Student: What surface of the target does this binder cover?

Tutor: It covers a mostly helical patch of YjcF from Rhodobacterales, where hydrophobic side chains lie among acidic ones.

Student: The target sequence is: MIDDSSFDIQIVTEPDDLEACLALRYDVFVTEQDVPLDEEVDGDDPNCAHVLVRDAGTPIGAARFKYANGAGKIQRVCVPHAARGRGIGAHIIQFIVAQMRAQPDCQVAKLGAQTHAIAFYERLGFEISSEEYLDANIPHKDMELDLTTS

The starting minibinder, 71 residues long, is: DKEEIEEIERIFEEFKKWWRENGGDLSDPYFRFFVKIYERALNAIKSGRDSERAIDIFLSLIPALKKMLAQ

How are changes to it judged?

Tutor: Structures and outcomes alike are computed, so every effect on binding reflects an interface score rather than a measurement. Each step is compared with the baseline, the best design so far.

Student: What does valine in place of Ile57, in the binder's third helix, do?

Tutor: It comes out about level in the prediction, so the baseline stays. Isoleucine rests against the target's Tyr26, and valine also meets the target's Val30 and Leu37, without evident benefit.

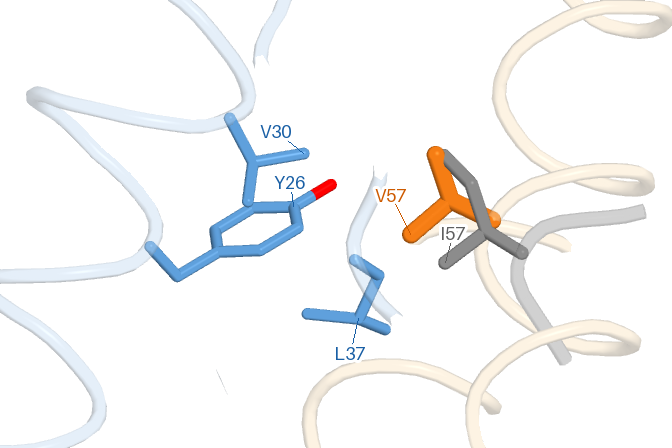
Valine in place of Ile57, with the old side chain gray, the new one orange, and target Tyr26, Val30 and Leu37 blue. Each close-up shows one of several predicted models, with close polar atoms joined by dashes; some don't hold up in repeat predictions, and the text doesn't count them.

Student: And methionine in place of both Leu61 and Gln71?

Tutor: The score is about the same, and neither is kept. Met61 preserves the third helix's contact with target Leu37, while Met71, at the binder's tail, settles against target Gly43, which glutamine only grazes.

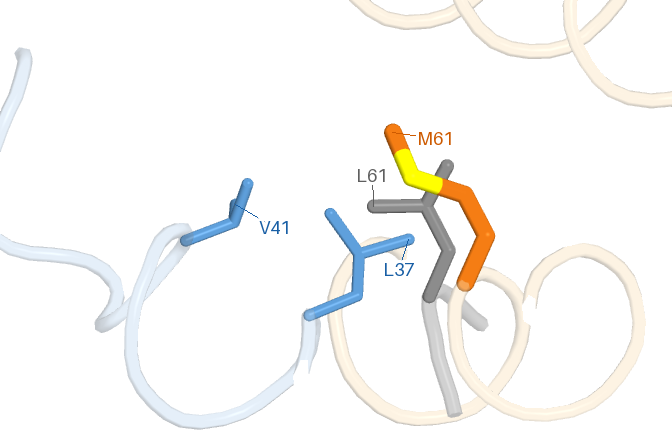
Methionine in place of Leu61, with target Leu37 and Val41.

Student: What about tyrosine in place of Leu61?

Tutor: It is expected to bind about as well, so leucine stays. The ring reaches target Val41 as well as Leu37, but that wider reach brings no clear gain.

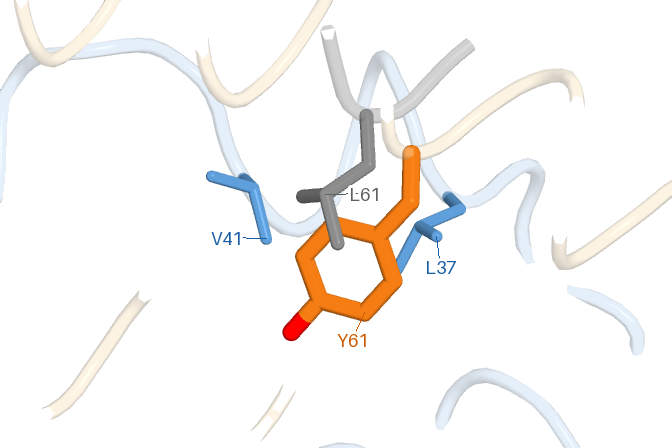
Tyrosine in place of Leu61, with target Leu37 and Val41.

Student: How does asparagine in place of Ile57 fare?

Tutor: This design is expected to be a far stronger binder and becomes the baseline. The side chain's contact shifts from target Tyr26 to Leu37, which hardly explains so large a gain. A small amide can form hydrogen bonds that isoleucine and valine cannot, though none appears here.

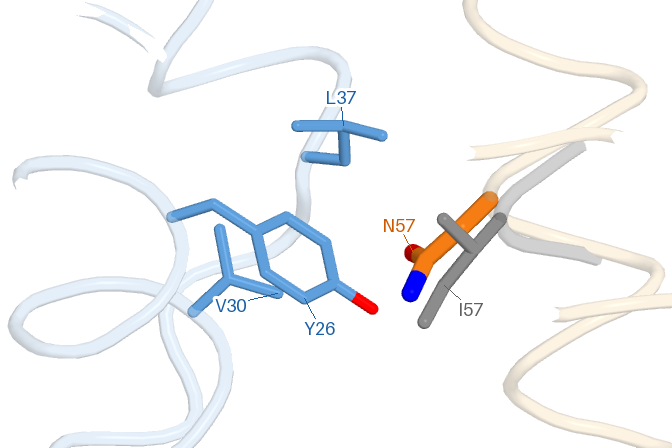
Asparagine in place of Ile57, with target Tyr26, Val30 and Leu37.

Student: What follows from leucine in place of Phe33, in the second helix, with methionine in place of Leu61?

Tutor: The pair roughly ties with the baseline and is not kept. Position 33 still touches target Leu22 and Tyr26 but trades Leu37 for Ala23, and position 61 loses target Val41. Gains and losses across the interface may cancel.

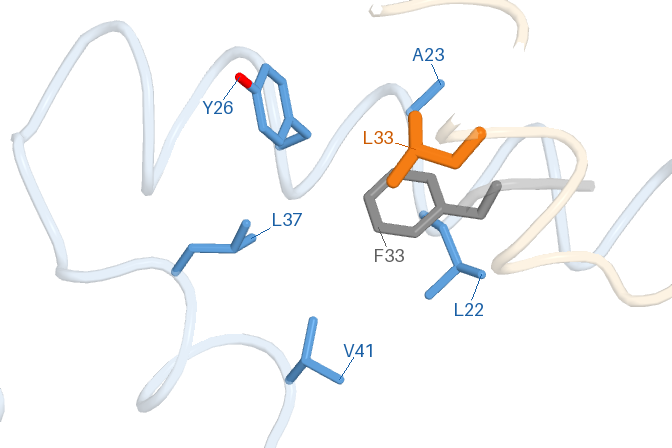
Leucine in place of Phe33, with target Leu22, Ala23, Tyr26 and Leu37.

Student: And arginine in place of Tyr30, with glutamine in place of Arg32?

Tutor: That design is far inferior by the score and is dropped. In the baseline's second helix, Tyr30 lies against target Leu18, Leu22 and Asp45, while Arg32 forms salt bridges with target Asp16 and Glu19. The variant cannot be placed reliably on the target. Losing the ring, the charge pairing or both could be responsible.

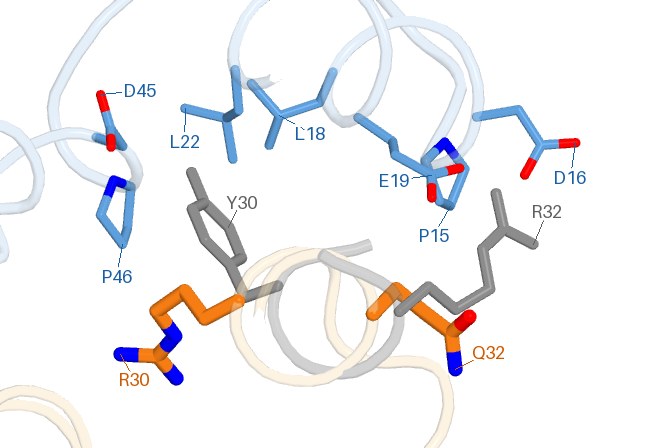
Arginine in place of Tyr30 and glutamine in place of Arg32, with target Asp16, Leu18, Glu19, Leu22 and Asp45.

Student: What about arginine in place of Lys36, with glutamine in place of Ser60?

Tutor: They come out ahead in the prediction, and both carry forward. In the second helix, Arg36 keeps lysine's salt bridge to target Glu19 and adds packing against that residue and Ala23. In the third, serine's contact with target Asp38 gives way to a hydrogen bond from glutamine to the backbone of target Leu37. Longer reach may help at either position, but this step cannot separate them.

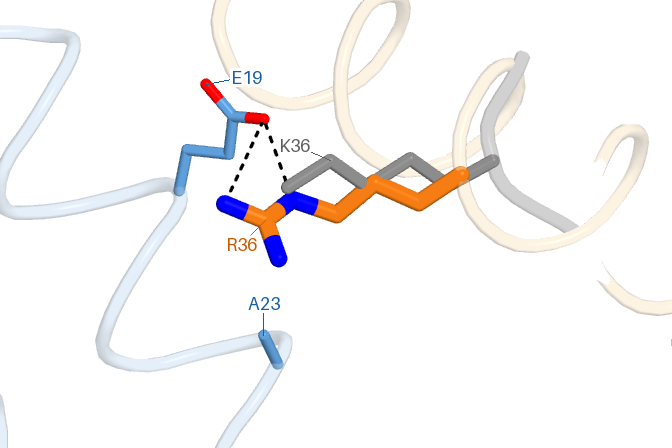
Arginine in place of Lys36, with target Glu19 and Ala23.

Student: How about proline in place of Asn57 and methionine in place of Leu61?

Tutor: The result is expected to be a weaker binder, so the baseline holds. In this baseline, Asn57 hydrogen-bonds to target Tyr26. Proline touches target Tyr26 and Leu37 without that bond, and Met61 gives up target Val41. Proline may also distort the helix, since the binder's nearby Arg53 loses its hold on target Val30 and Thr31.

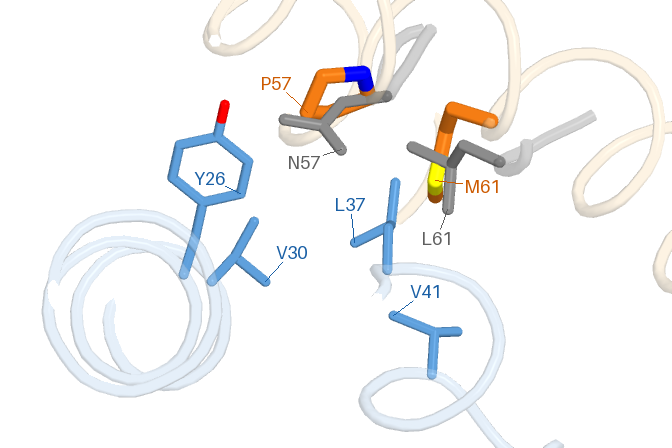
Proline in place of Asn57 and methionine in place of Leu61, with target Tyr26, Val30, Leu37 and Val41.

Student: What does isoleucine in place of Arg40, in the second helix, do?

Tutor: It is superior by the score and joins the baseline. Both side chains lean on target Tyr26, but arginine's salt bridge to target Asp27 disappears. A compact hydrophobic neighbor for the ring seems more useful here than that charge pair.

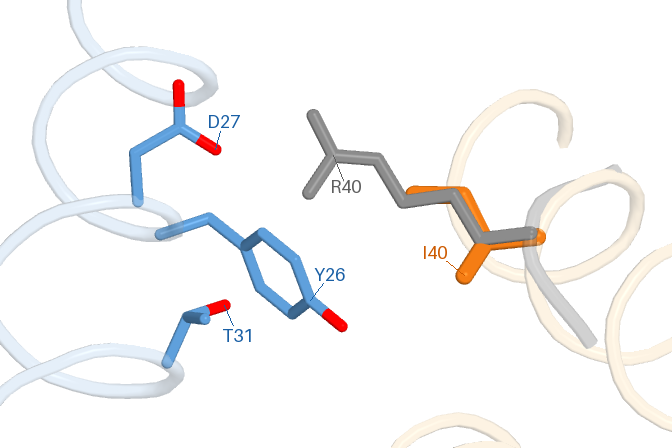
Isoleucine in place of Arg40, with target Tyr26, Asp27 and Thr31.

Student: And tryptophan in place of Tyr30, with valine in place of Ala64?

Tutor: This pair comes out behind in the prediction and is set aside. Tryptophan keeps target Leu22 and Asp45 and gains Val41, but leaves Leu18 and Pro46. In the third helix, Val64 meets target Asp38 and Val41, where alanine only brushes Val41. The binder's Leu61 loses that same valine, which might reflect crowding.

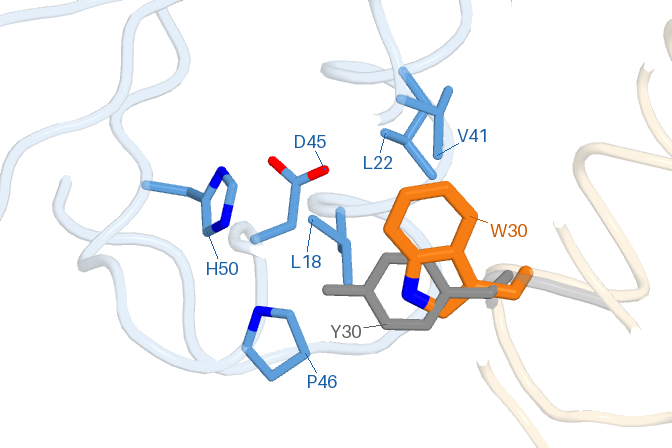
Tryptophan in place of Tyr30, with target Leu18, Leu22, Val41, Asp45 and Pro46.

Student: What happens with glutamate in place of Asp25 and leucine in place of Phe33?

Tutor: The design is expected to be a much weaker binder and is not kept. Position 25 lies in a loop and has no lasting target contact either way. Phe33 spans target Leu22, Tyr26 and Leu37, whereas leucine reaches only Leu22, making it the likelier cause.

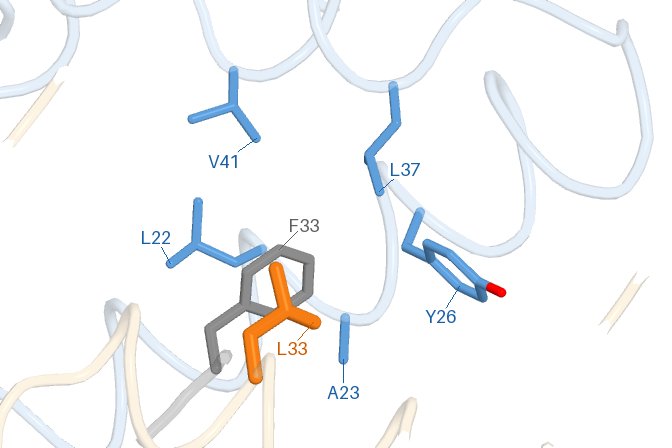
Leucine in place of Phe33, with target Leu22, Tyr26 and Leu37.

Student: And lysine in place of Ile37, with arginine in place of Lys67?

Tutor: By the score, that is far inferior, and the baseline stands. In the second helix, the binder's Ile37 touches target Tyr26 and Leu37. Lysine retains only Tyr26, which the binder's Ile40 now loses. Position 67, in the third helix, just skims the target either way. A charge in this hydrophobic cluster is plausibly costly.

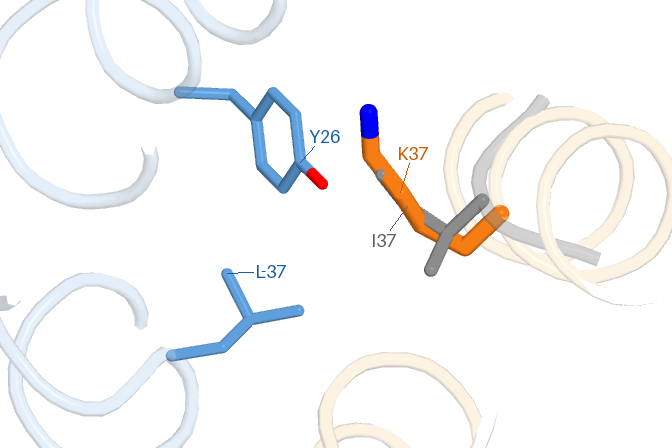
Lysine in place of Ile37, with target Tyr26 and Leu37.

Student: What about tyrosine in place of both Phe33 and Leu65?

Tutor: The prediction puts it behind, so neither stays. Tyr33 keeps target Leu22 and Tyr26 but loses Leu37, while Tyr65, in the third helix, firms up a faint contact with target Val41. The hydroxyl at 33 may fit poorly among hydrophobic neighbors, though its effect is not isolated.

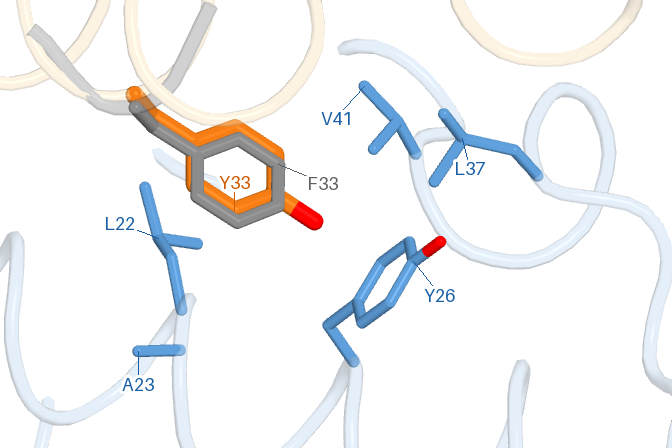
Tyrosine in place of Phe33, with target Leu22, Tyr26, Leu37 and Val41.

Student: What does leucine in place of Phe33 do alone?

Tutor: It comes out far behind in the prediction, and phenylalanine stays. Leucine again keeps target Leu22 while losing Tyr26 and Leu37, so the loop replacement is not needed for a large drop. In the earlier tie, with Met61 and an older baseline, leucine still reaches target Tyr26. Its cost apparently depends on its surroundings.

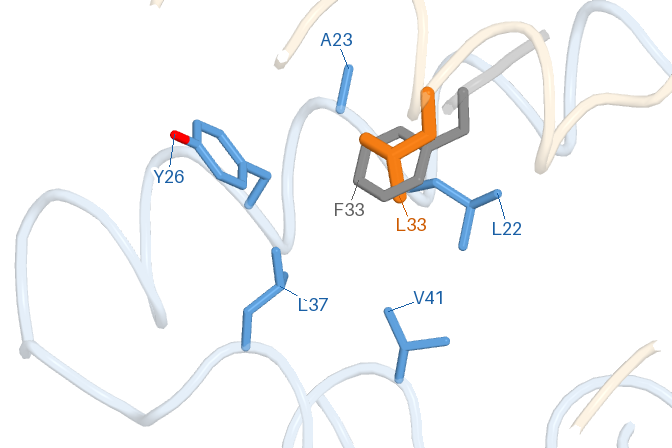
Leucine in place of Phe33, with target Leu22, Ala23, Tyr26 and Leu37.

Student: And methionine in place of Phe33, with glutamine in place of Arg53?

Tutor: A much weaker binder is expected, so both are dropped. Methionine holds target Leu22 and Tyr26 but exchanges Leu37 for Val41. In the third helix, Arg53 hydrogen-bonds to the backbone of target Val30 and Thr31 and pairs with target Asp34. The shorter, neutral glutamine makes no stable contact. Either replacement could contribute.

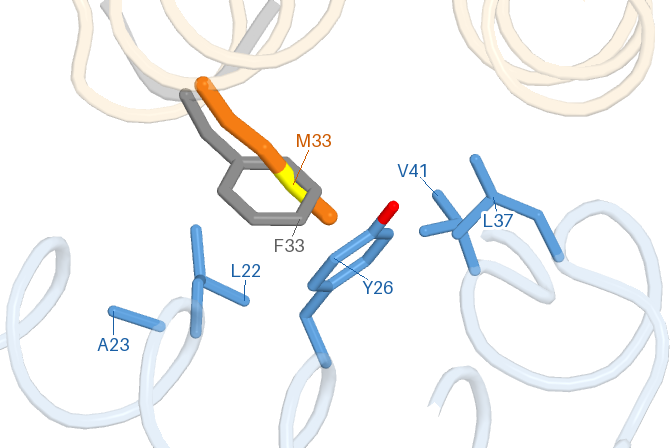
Methionine in place of Phe33, with target Leu22, Tyr26, Leu37 and Val41.

Student: How does tyrosine in place of Asn57 fare?

Tutor: It is far inferior by the score, and asparagine remains. Asparagine touches target Leu37 in this baseline, whereas tyrosine lies against target Tyr26 and Val30. The binder's Arg53 loses its bond to that valine's backbone, suggesting that the bulky ring intrudes.

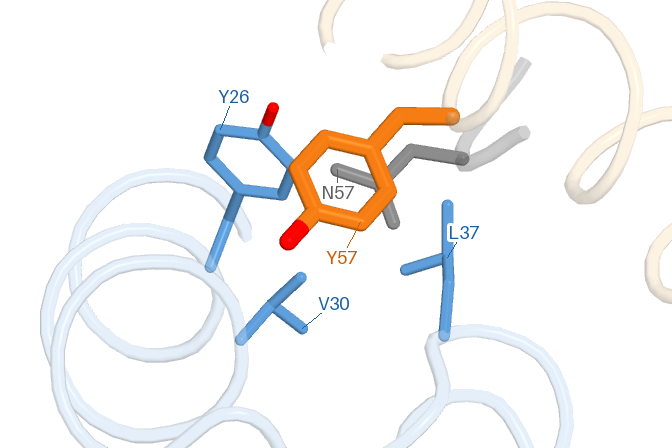
Tyrosine in place of Asn57, with target Tyr26, Val30 and Leu37.

Student: What about isoleucine in place of Asn57, with tyrosine in place of Met68?

Tutor: They come out far behind in the prediction and are discarded. Isoleucine touches target Leu37 just as asparagine does, while position 68, further along the helix, keeps target Pro46 and loses Gly43. These contacts explain little. The drop agrees with asparagine's earlier advantage over isoleucine, although Tyr68 may share the blame.

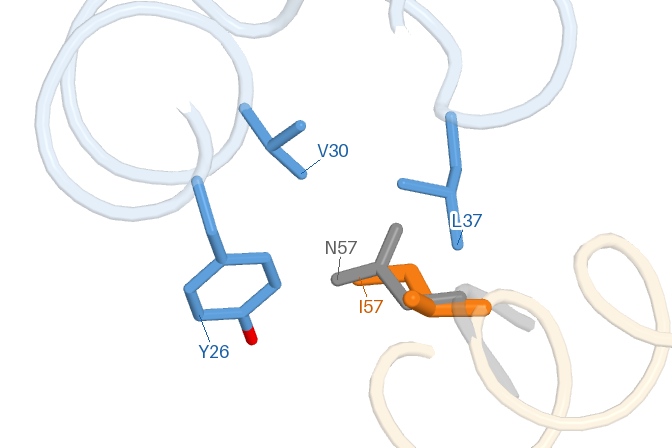
Isoleucine in place of Asn57, with target Tyr26, Val30 and Leu37.

Student: And methionine in place of Leu61, with isoleucine in place of Ala64?

Tutor: This design is expected to be a stronger binder and becomes the baseline. Ile64 covers target Leu37, Asp38 and Val41, where alanine scarcely reaches Val41. Met61 keeps target Leu37 and releases Val41, and the binder's Tyr30 gains a hydrogen bond to target Asp45. Flexible methionine may make room for isoleucine, but the credit belongs to the pair.

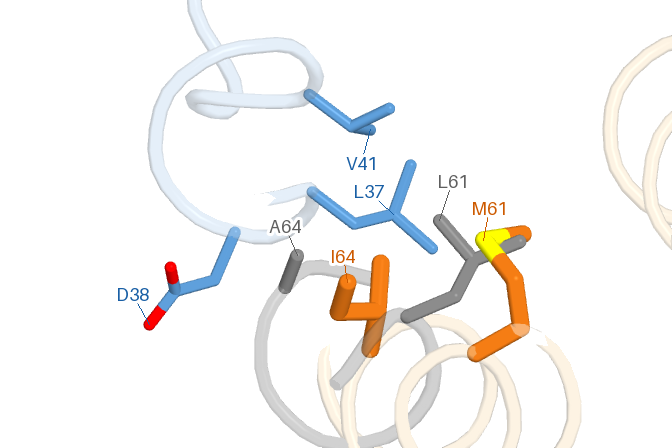
Isoleucine in place of Ala64 and methionine in place of Leu61, with target Leu37, Asp38 and Val41.

Student: What about aspartate in place of Tyr30, with alanine in place of Asn57?

Tutor: It is far inferior by the score and is not kept. In the baseline, Tyr30 sits against target Leu22 and Val41 and hydrogen-bonds to Asp45, while Asn57 bonds to target Tyr26. The variant has no dependable bound arrangement to inspect. Aspartate might be repelled by the acidic surface, and alanine's side chain cannot hydrogen-bond.

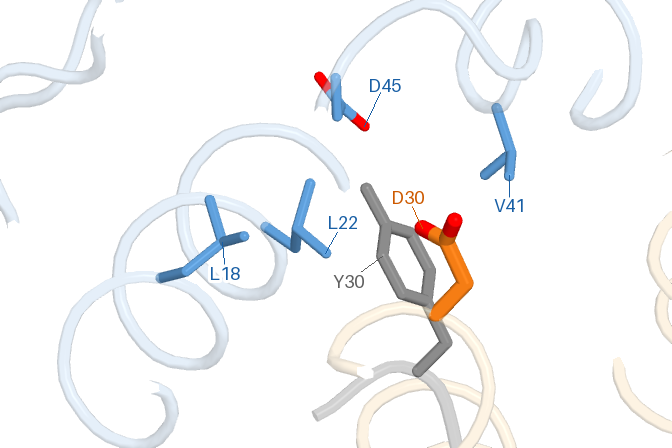
Aspartate in place of Tyr30, with target Leu18, Leu22, Val41 and Asp45.

Student: Which design is best overall?

Tutor: It is the baseline carrying Arg36, Ile40, Asn57, Gln60, Met61 and Ile64. Its interface is confidently predicted, and it is expected to be a far stronger binder than the starting design.

Its sequence is: DKEEIEEIERIFEEFKKWWRENGGDLSDPYFRFFVRIYEIALNAIKSGRDSERAIDNFLQMIPILKKMLAQ

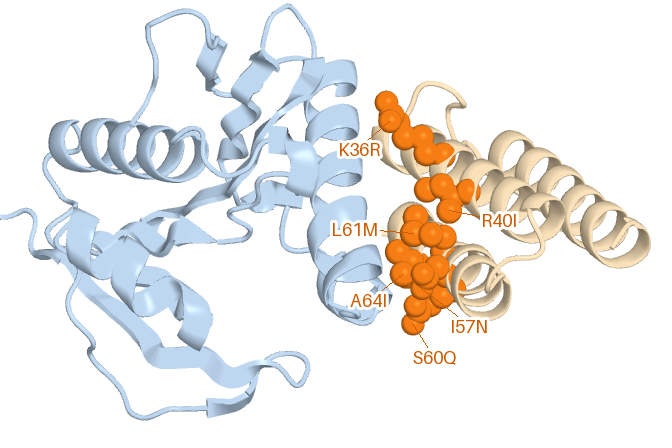
The final complex, with the target pale blue, the binder pale orange, and side chains that differ from the start as orange spheres.

Student: So what does this target want from a binder?

Tutor: The predictions favor two helices presenting hydrophobic side chains to the target's Leu22, Tyr26, Leu37 and Val41. On the binder, that means aromatic Tyr30 and Phe33, isoleucines at 37 and 40, and Met61 together with Ile64. Around them, the favored design has arginines at 32, 36 and 53 facing the target's acidic Asp16, Glu19 and Asp34, and glutamine at 60 beside target Leu37 and Asp38. At binder position 57, small, polar asparagine gives the largest predicted gain, although its hydrogen bond to target Tyr26 appears in only some structures.

The predictions disfavor tyrosine or a return to isoleucine at binder position 57 and, in most settings tried, replacing Phe33. With less certainty, because the evidence comes from paired replacements, they also argue against charges at 30 or 37, proline at 57, and giving up the arginines at 32 or 53.